Interviewer: What is the target?

Designer: The small subunit of exodeoxyribonuclease 7 from Oscillospiraceae, possibly just one domain of it. The binder is a nanobody. All structures, and every gain, loss or tie described here, are computational estimates rather than measurements.

Interviewer: These are the sequences, numbered sequentially along each chain rather than by an antibody scheme.

Target: MKKNLSYEAAMARLEEIVARLGEGTATLDETLKLFQEGTELAAFCDKKLTDAKLKIEQLSEPKQPAKEREND

Starting binder: QVQLQESGGGLVQAGGSLRLSCAASGTISSSNIMGWYRQAPGKQREWVAGITSTDFPLYADFVKGRFTISRDNAKNTVFLQMNSLKPEDTAVYYCNRFDLRRDEPYDPWGKGTQVTVSS

Where is the site?

Designer: The binder's CDR loops lie against the target's helices, including R13, E37, E40, L41 and F44. Its framework residue W47 meets the target's N-terminal loop.

Interviewer: The first step is I33V, in CDR1, where the isoleucine grazes the target's L5 and L41. What happens?

Designer: The prediction is essentially unchanged. The binder repositions and valine keeps no lasting contact, suggesting that the isoleucine contributes little.

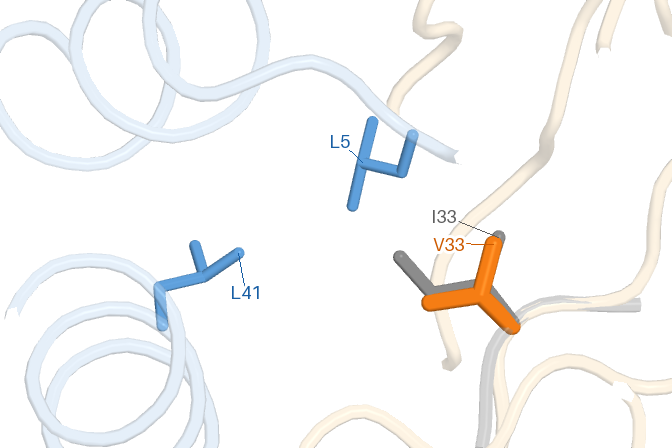
I33V near target L5 and L41, with the old side chain gray, the new one orange and target residues blue. Each close-up shows one of several predicted models, with close polar atoms joined by dashes; only those that persist from model to model count as bonds in the text.

Interviewer: And the larger I33F?

Designer: Another tie. The ring rests against target L5 as the binder moves, but extra hydrophobic bulk brings no apparent benefit.

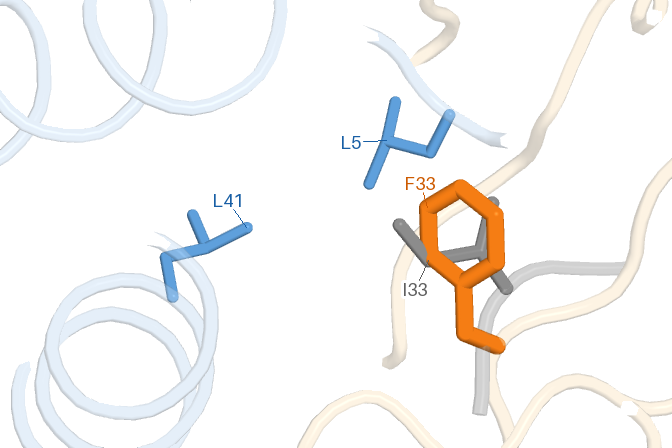
I33F with target L5 and L41.

Interviewer: Binder S30, also in CDR1, touches target Q36. What about S30Y?

Designer: It comes out level. Tyrosine only brushes Q36, so its ring probably adds little useful surface.

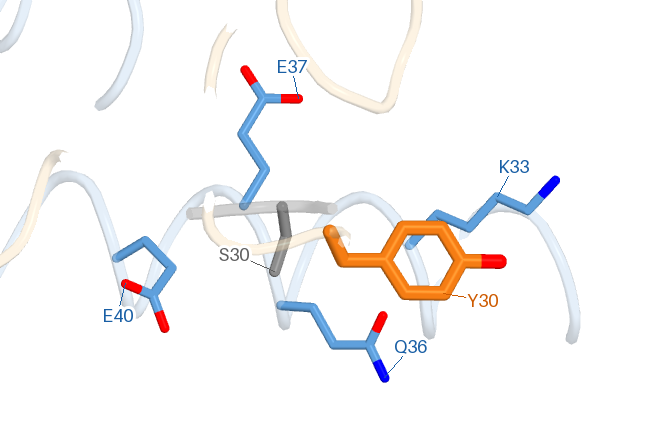
S30Y with target K33, Q36, E37 and E40.

Interviewer: Next is F56Y/L100V/R101K. In CDR2, F56 lies against target R13 and E16. In CDR3, L100 covers target E40, L41 and F44, and R101 forms a salt bridge with E40.

Designer: Together they are predicted to destabilize the complex. No reliable binding arrangement emerges, and the loss cannot be assigned to one edit.

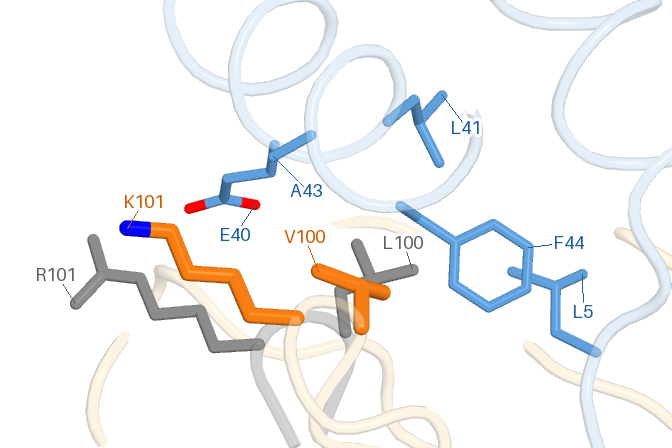
L100V/R101K with target L5, E40, L41, A43 and F44.

Interviewer: What does S53G do, at a CDR2 serine that just reaches target E37?

Designer: It comes out behind, with the binder's placement uncertain. So faint a contact hardly explains that; glycine may make the loop too flexible.

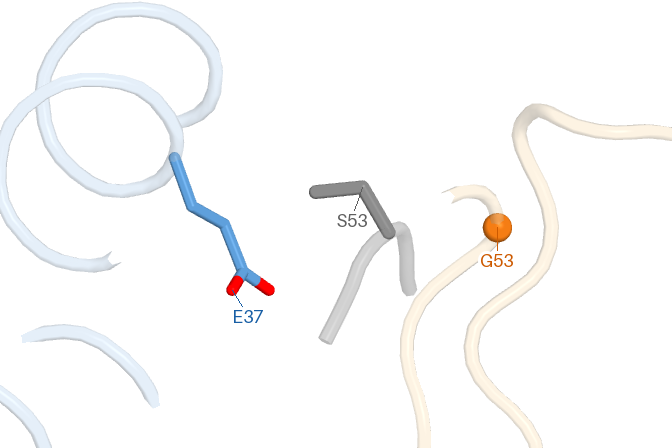
S53G beside target E37.

Interviewer: In CDR3, D103 touches target F44 and forms a salt bridge with K48. How does D103L fare?

Designer: The prediction puts it behind, without a dependable model of the complex. Leucine can form neither salt bridges nor side-chain hydrogen bonds, so lost polarity may be responsible.

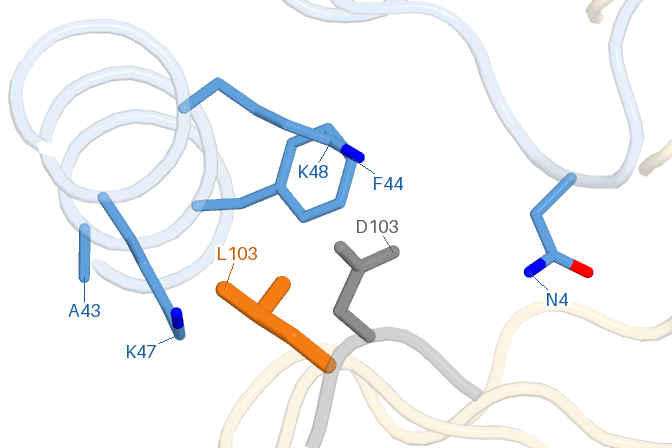
D103L, overlaid on the earlier design's pose, near target F44, K47 and K48.

Interviewer: And R101N, replacing the arginine paired with target E40?

Designer: That is predicted to destabilize the complex and leaves the docking unresolved. Short, neutral asparagine presumably cannot replace arginine's reach and charge.

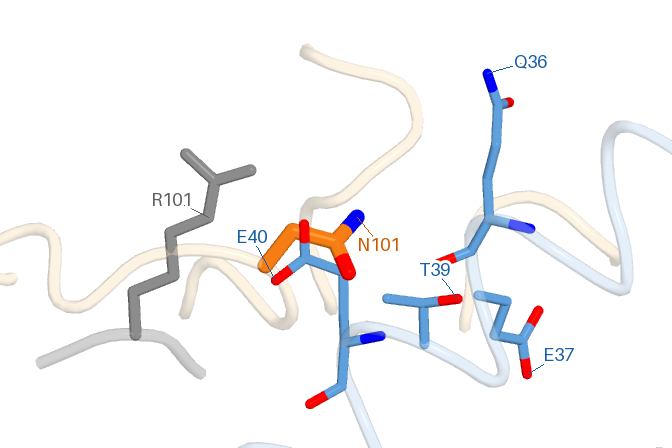
R101N, overlaid on the earlier design's pose, near target Q36, E37, T39 and E40.

Interviewer: F98, in CDR3, sits against target N4, L5 and F44. What about F98Y?

Designer: Predicted stability holds about steady. The binder shifts and tyrosine retains only N4, so the original ring's exact fit seems dispensable.

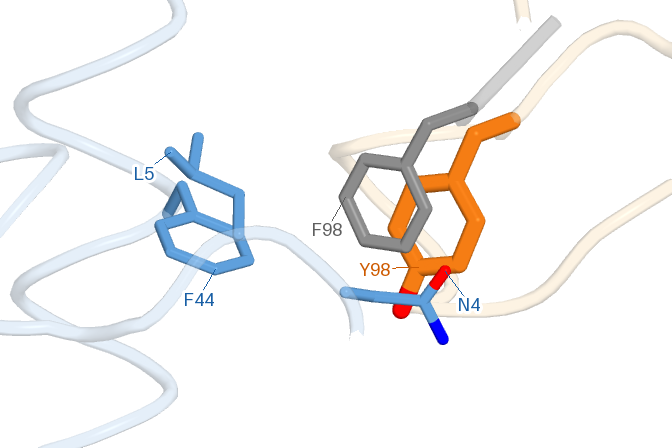
F98Y with target N4, L5 and F44.

Interviewer: I28S alters a CDR1 residue with no persistent target contact. Does it matter?

Designer: It comes out behind, with no trustworthy placement. Interface contacts don't explain this, though isoleucine might support the loop's shape.

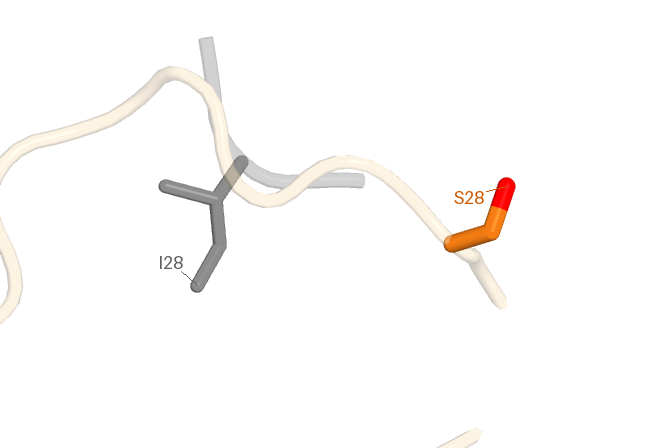
I28S, overlaid on the earlier design's pose, with no target residue near enough to show.

Interviewer: Now I33N/F56Y/F98W. On the target, I33 grazes L5 and L41, F56 meets R13 and E16, and F98 meets N4, L5 and F44.

Designer: This comes out far ahead in the prediction and becomes the working design. The binder settles differently: N33 hydrogen-bonds to E40, Y56 stays against R13, and W98 only skims L5. Framework residues Y37, Q44 and R45 now engage the target's M1. The new hydrogen bond and broader hold on the N-terminus plausibly help, but no edit can be credited alone.

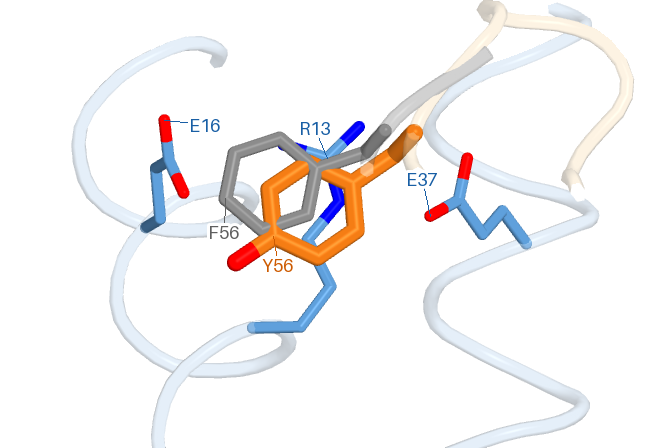
F56Y with target R13, E16 and E37.

Interviewer: Binder L100 now touches target E40, L41 and F44, and its backbone bonds to K3. What does L100Y do?

Designer: It falls behind the working design in the prediction. Tyrosine adds contact with target L5 and a hydrogen bond to E37, but the binder loses N33's bond to E40 and the bonds from Q44 and R45 to the N-terminal backbone. The larger ring seems to gain locally at its neighbors' expense.

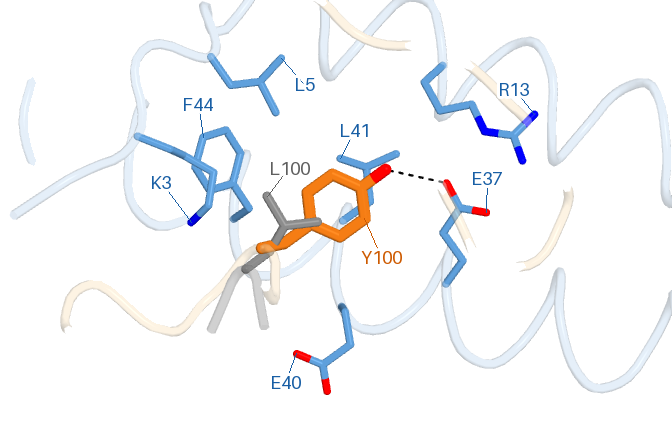
L100Y with target L5, E37, E40, L41 and F44.

Interviewer: Next comes Y56A/D103M/E104W. Y56 rests on target R13, while in CDR3, D103 now forms a salt bridge with K3 and E104 hydrogen-bonds to M1's backbone.

Designer: The set is predicted to destabilize the complex greatly. A56 still touches R13, M103 meets K3, L5 and F44, and W104 meets K3. However, both polar links disappear, as does binder Q44's bond to M1. Hydrophobic contact may be a poor substitute here, though the edits' effects cannot be separated.

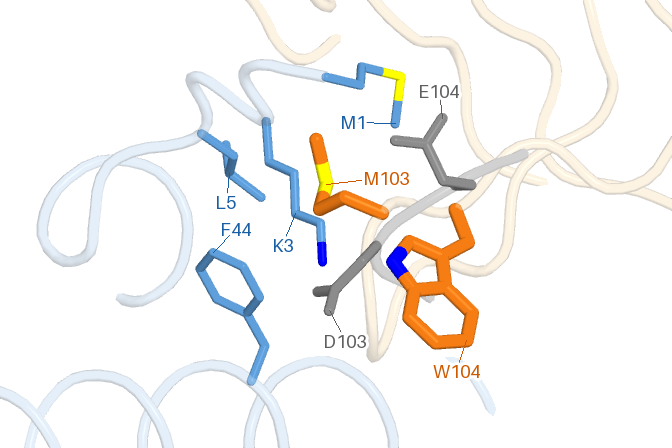
D103M/E104W with target M1, K3, L5 and F44, the old binder overlaid on the new pose.

Interviewer: Binder N33 hydrogen-bonds to target E40. What about N33D?

Designer: It comes out far behind. Aspartate has nearly the same shape but puts a negative charge beside E40, so repulsion is the likely cause. Several framework contacts with target M1 and K2 also vanish, despite new contacts with K3 and N4.

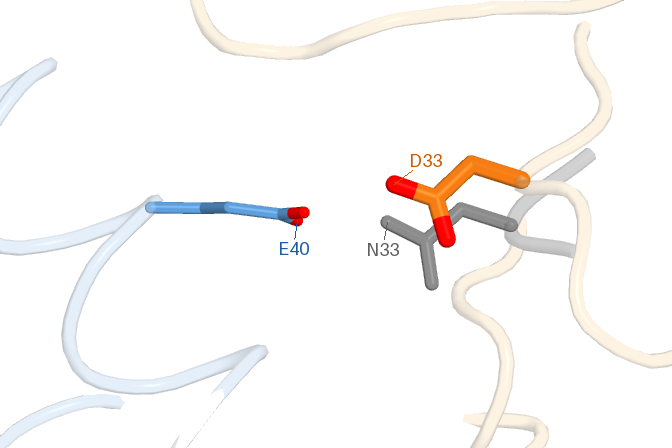
N33D beside target E40.

Interviewer: Then N33Q/Y56R/L58E, where N33 bonds to target E40, Y56 touches R13, and CDR2's L58 lies against L5 and A9?

Designer: A large predicted destabilization, with no convincing arrangement. Arginine near R13 and glutamate against a hydrophobic patch could both be unfavorable, but neither is isolated.

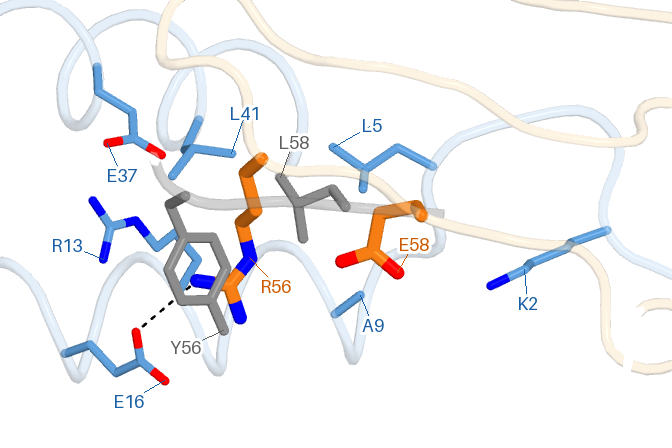
Y56R/L58E with target L5, A9, R13 and E16.

Interviewer: Y56N/L58A/R101Y changes those same CDR2 contacts, plus R101, which now touches target A43. How does it compare?

Designer: It trails far behind in the prediction, and its placement is unclear. Shrinking both CDR2 side chains may remove useful packing, although R101Y could contribute too.

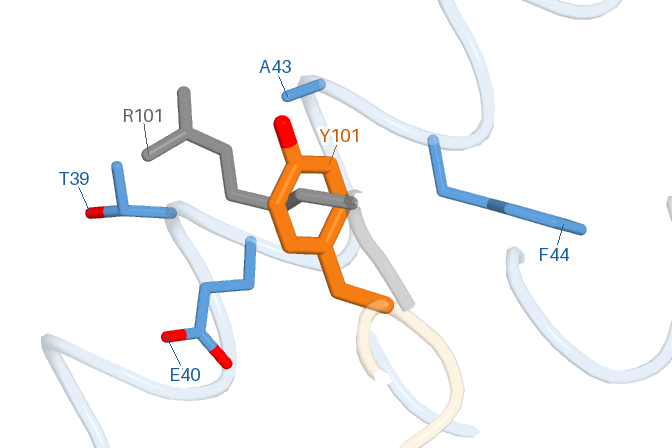
R101Y with target T39, E40, A43 and F44.

Interviewer: And D103N, at the aspartate forming a salt bridge with target K3?

Designer: It is predicted to stabilize the complex and is carried forward. Asparagine hydrogen-bonds to K3's backbone and nestles against K3, L5 and F44. Binder E104 takes over the salt bridge, giving up its bond to M1, while L100 loses F44 and R102's backbone releases K3. A neutral amide probably suits this partly hydrophobic spot while still offering hydrogen bonds, which the leucine and methionine side chains cannot match.

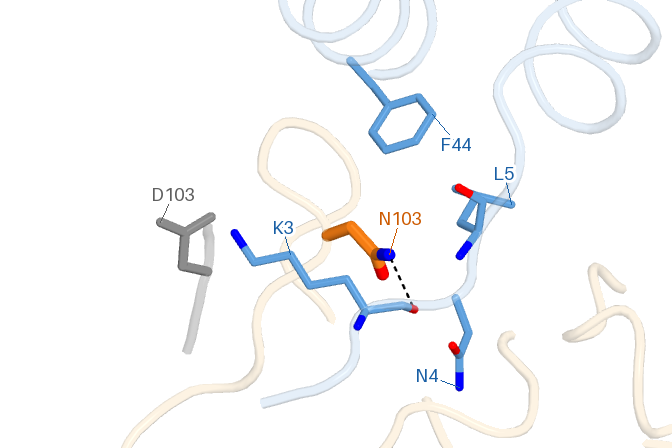
D103N with target K3, N4, L5 and F44, the old binder overlaid on the new pose.

Interviewer: Which design is best overall?

Designer: The one carrying I33N/F56Y/F98W/D103N. It comes out far ahead of the start, with a confidently predicted interface.

Its sequence is: QVQLQESGGGLVQAGGSLRLSCAASGTISSSNNMGWYRQAPGKQREWVAGITSTDYPLYADFVKGRFTISRDNAKNTVFLQMNSLKPEDTAVYYCNRWDLRRNEPYDPWGKGTQVTVSS

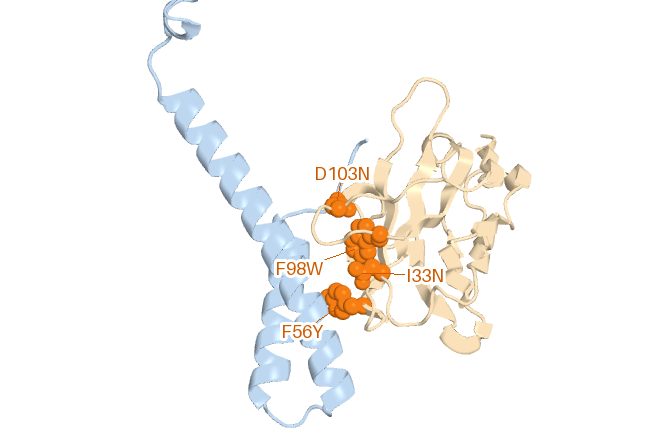
The final complex, with the target pale blue, the binder pale orange and side chains that differ from the start as orange spheres.

Interviewer: What does this target want from a binder?

Designer: The predictions favor holding both its helices and its N-terminal loop. On the helices, that means a neutral hydrogen-bonding residue, N33, facing E40, and small hydroxyl-bearing T52 and T54 bonding to E37. The best model also has aromatic Y56 against R13, leucines at 58 and 100 covering L5, A9 and L41, and the long R101 beside E40 and A43.

Along the loop, the binder's Y37, Q44 through W47, and W109 supply packing and hydrogen bonds to M1 through L5. Neutral, polar N103 and acidic E104 share the target's K3.

The predictions disfavor negative charge at binder position 33, tyrosine at 100 and, in the starting design, leucine at 103 or asparagine at 101. They also favor keeping I28 and S53, even though these residues have little or no contact with the target.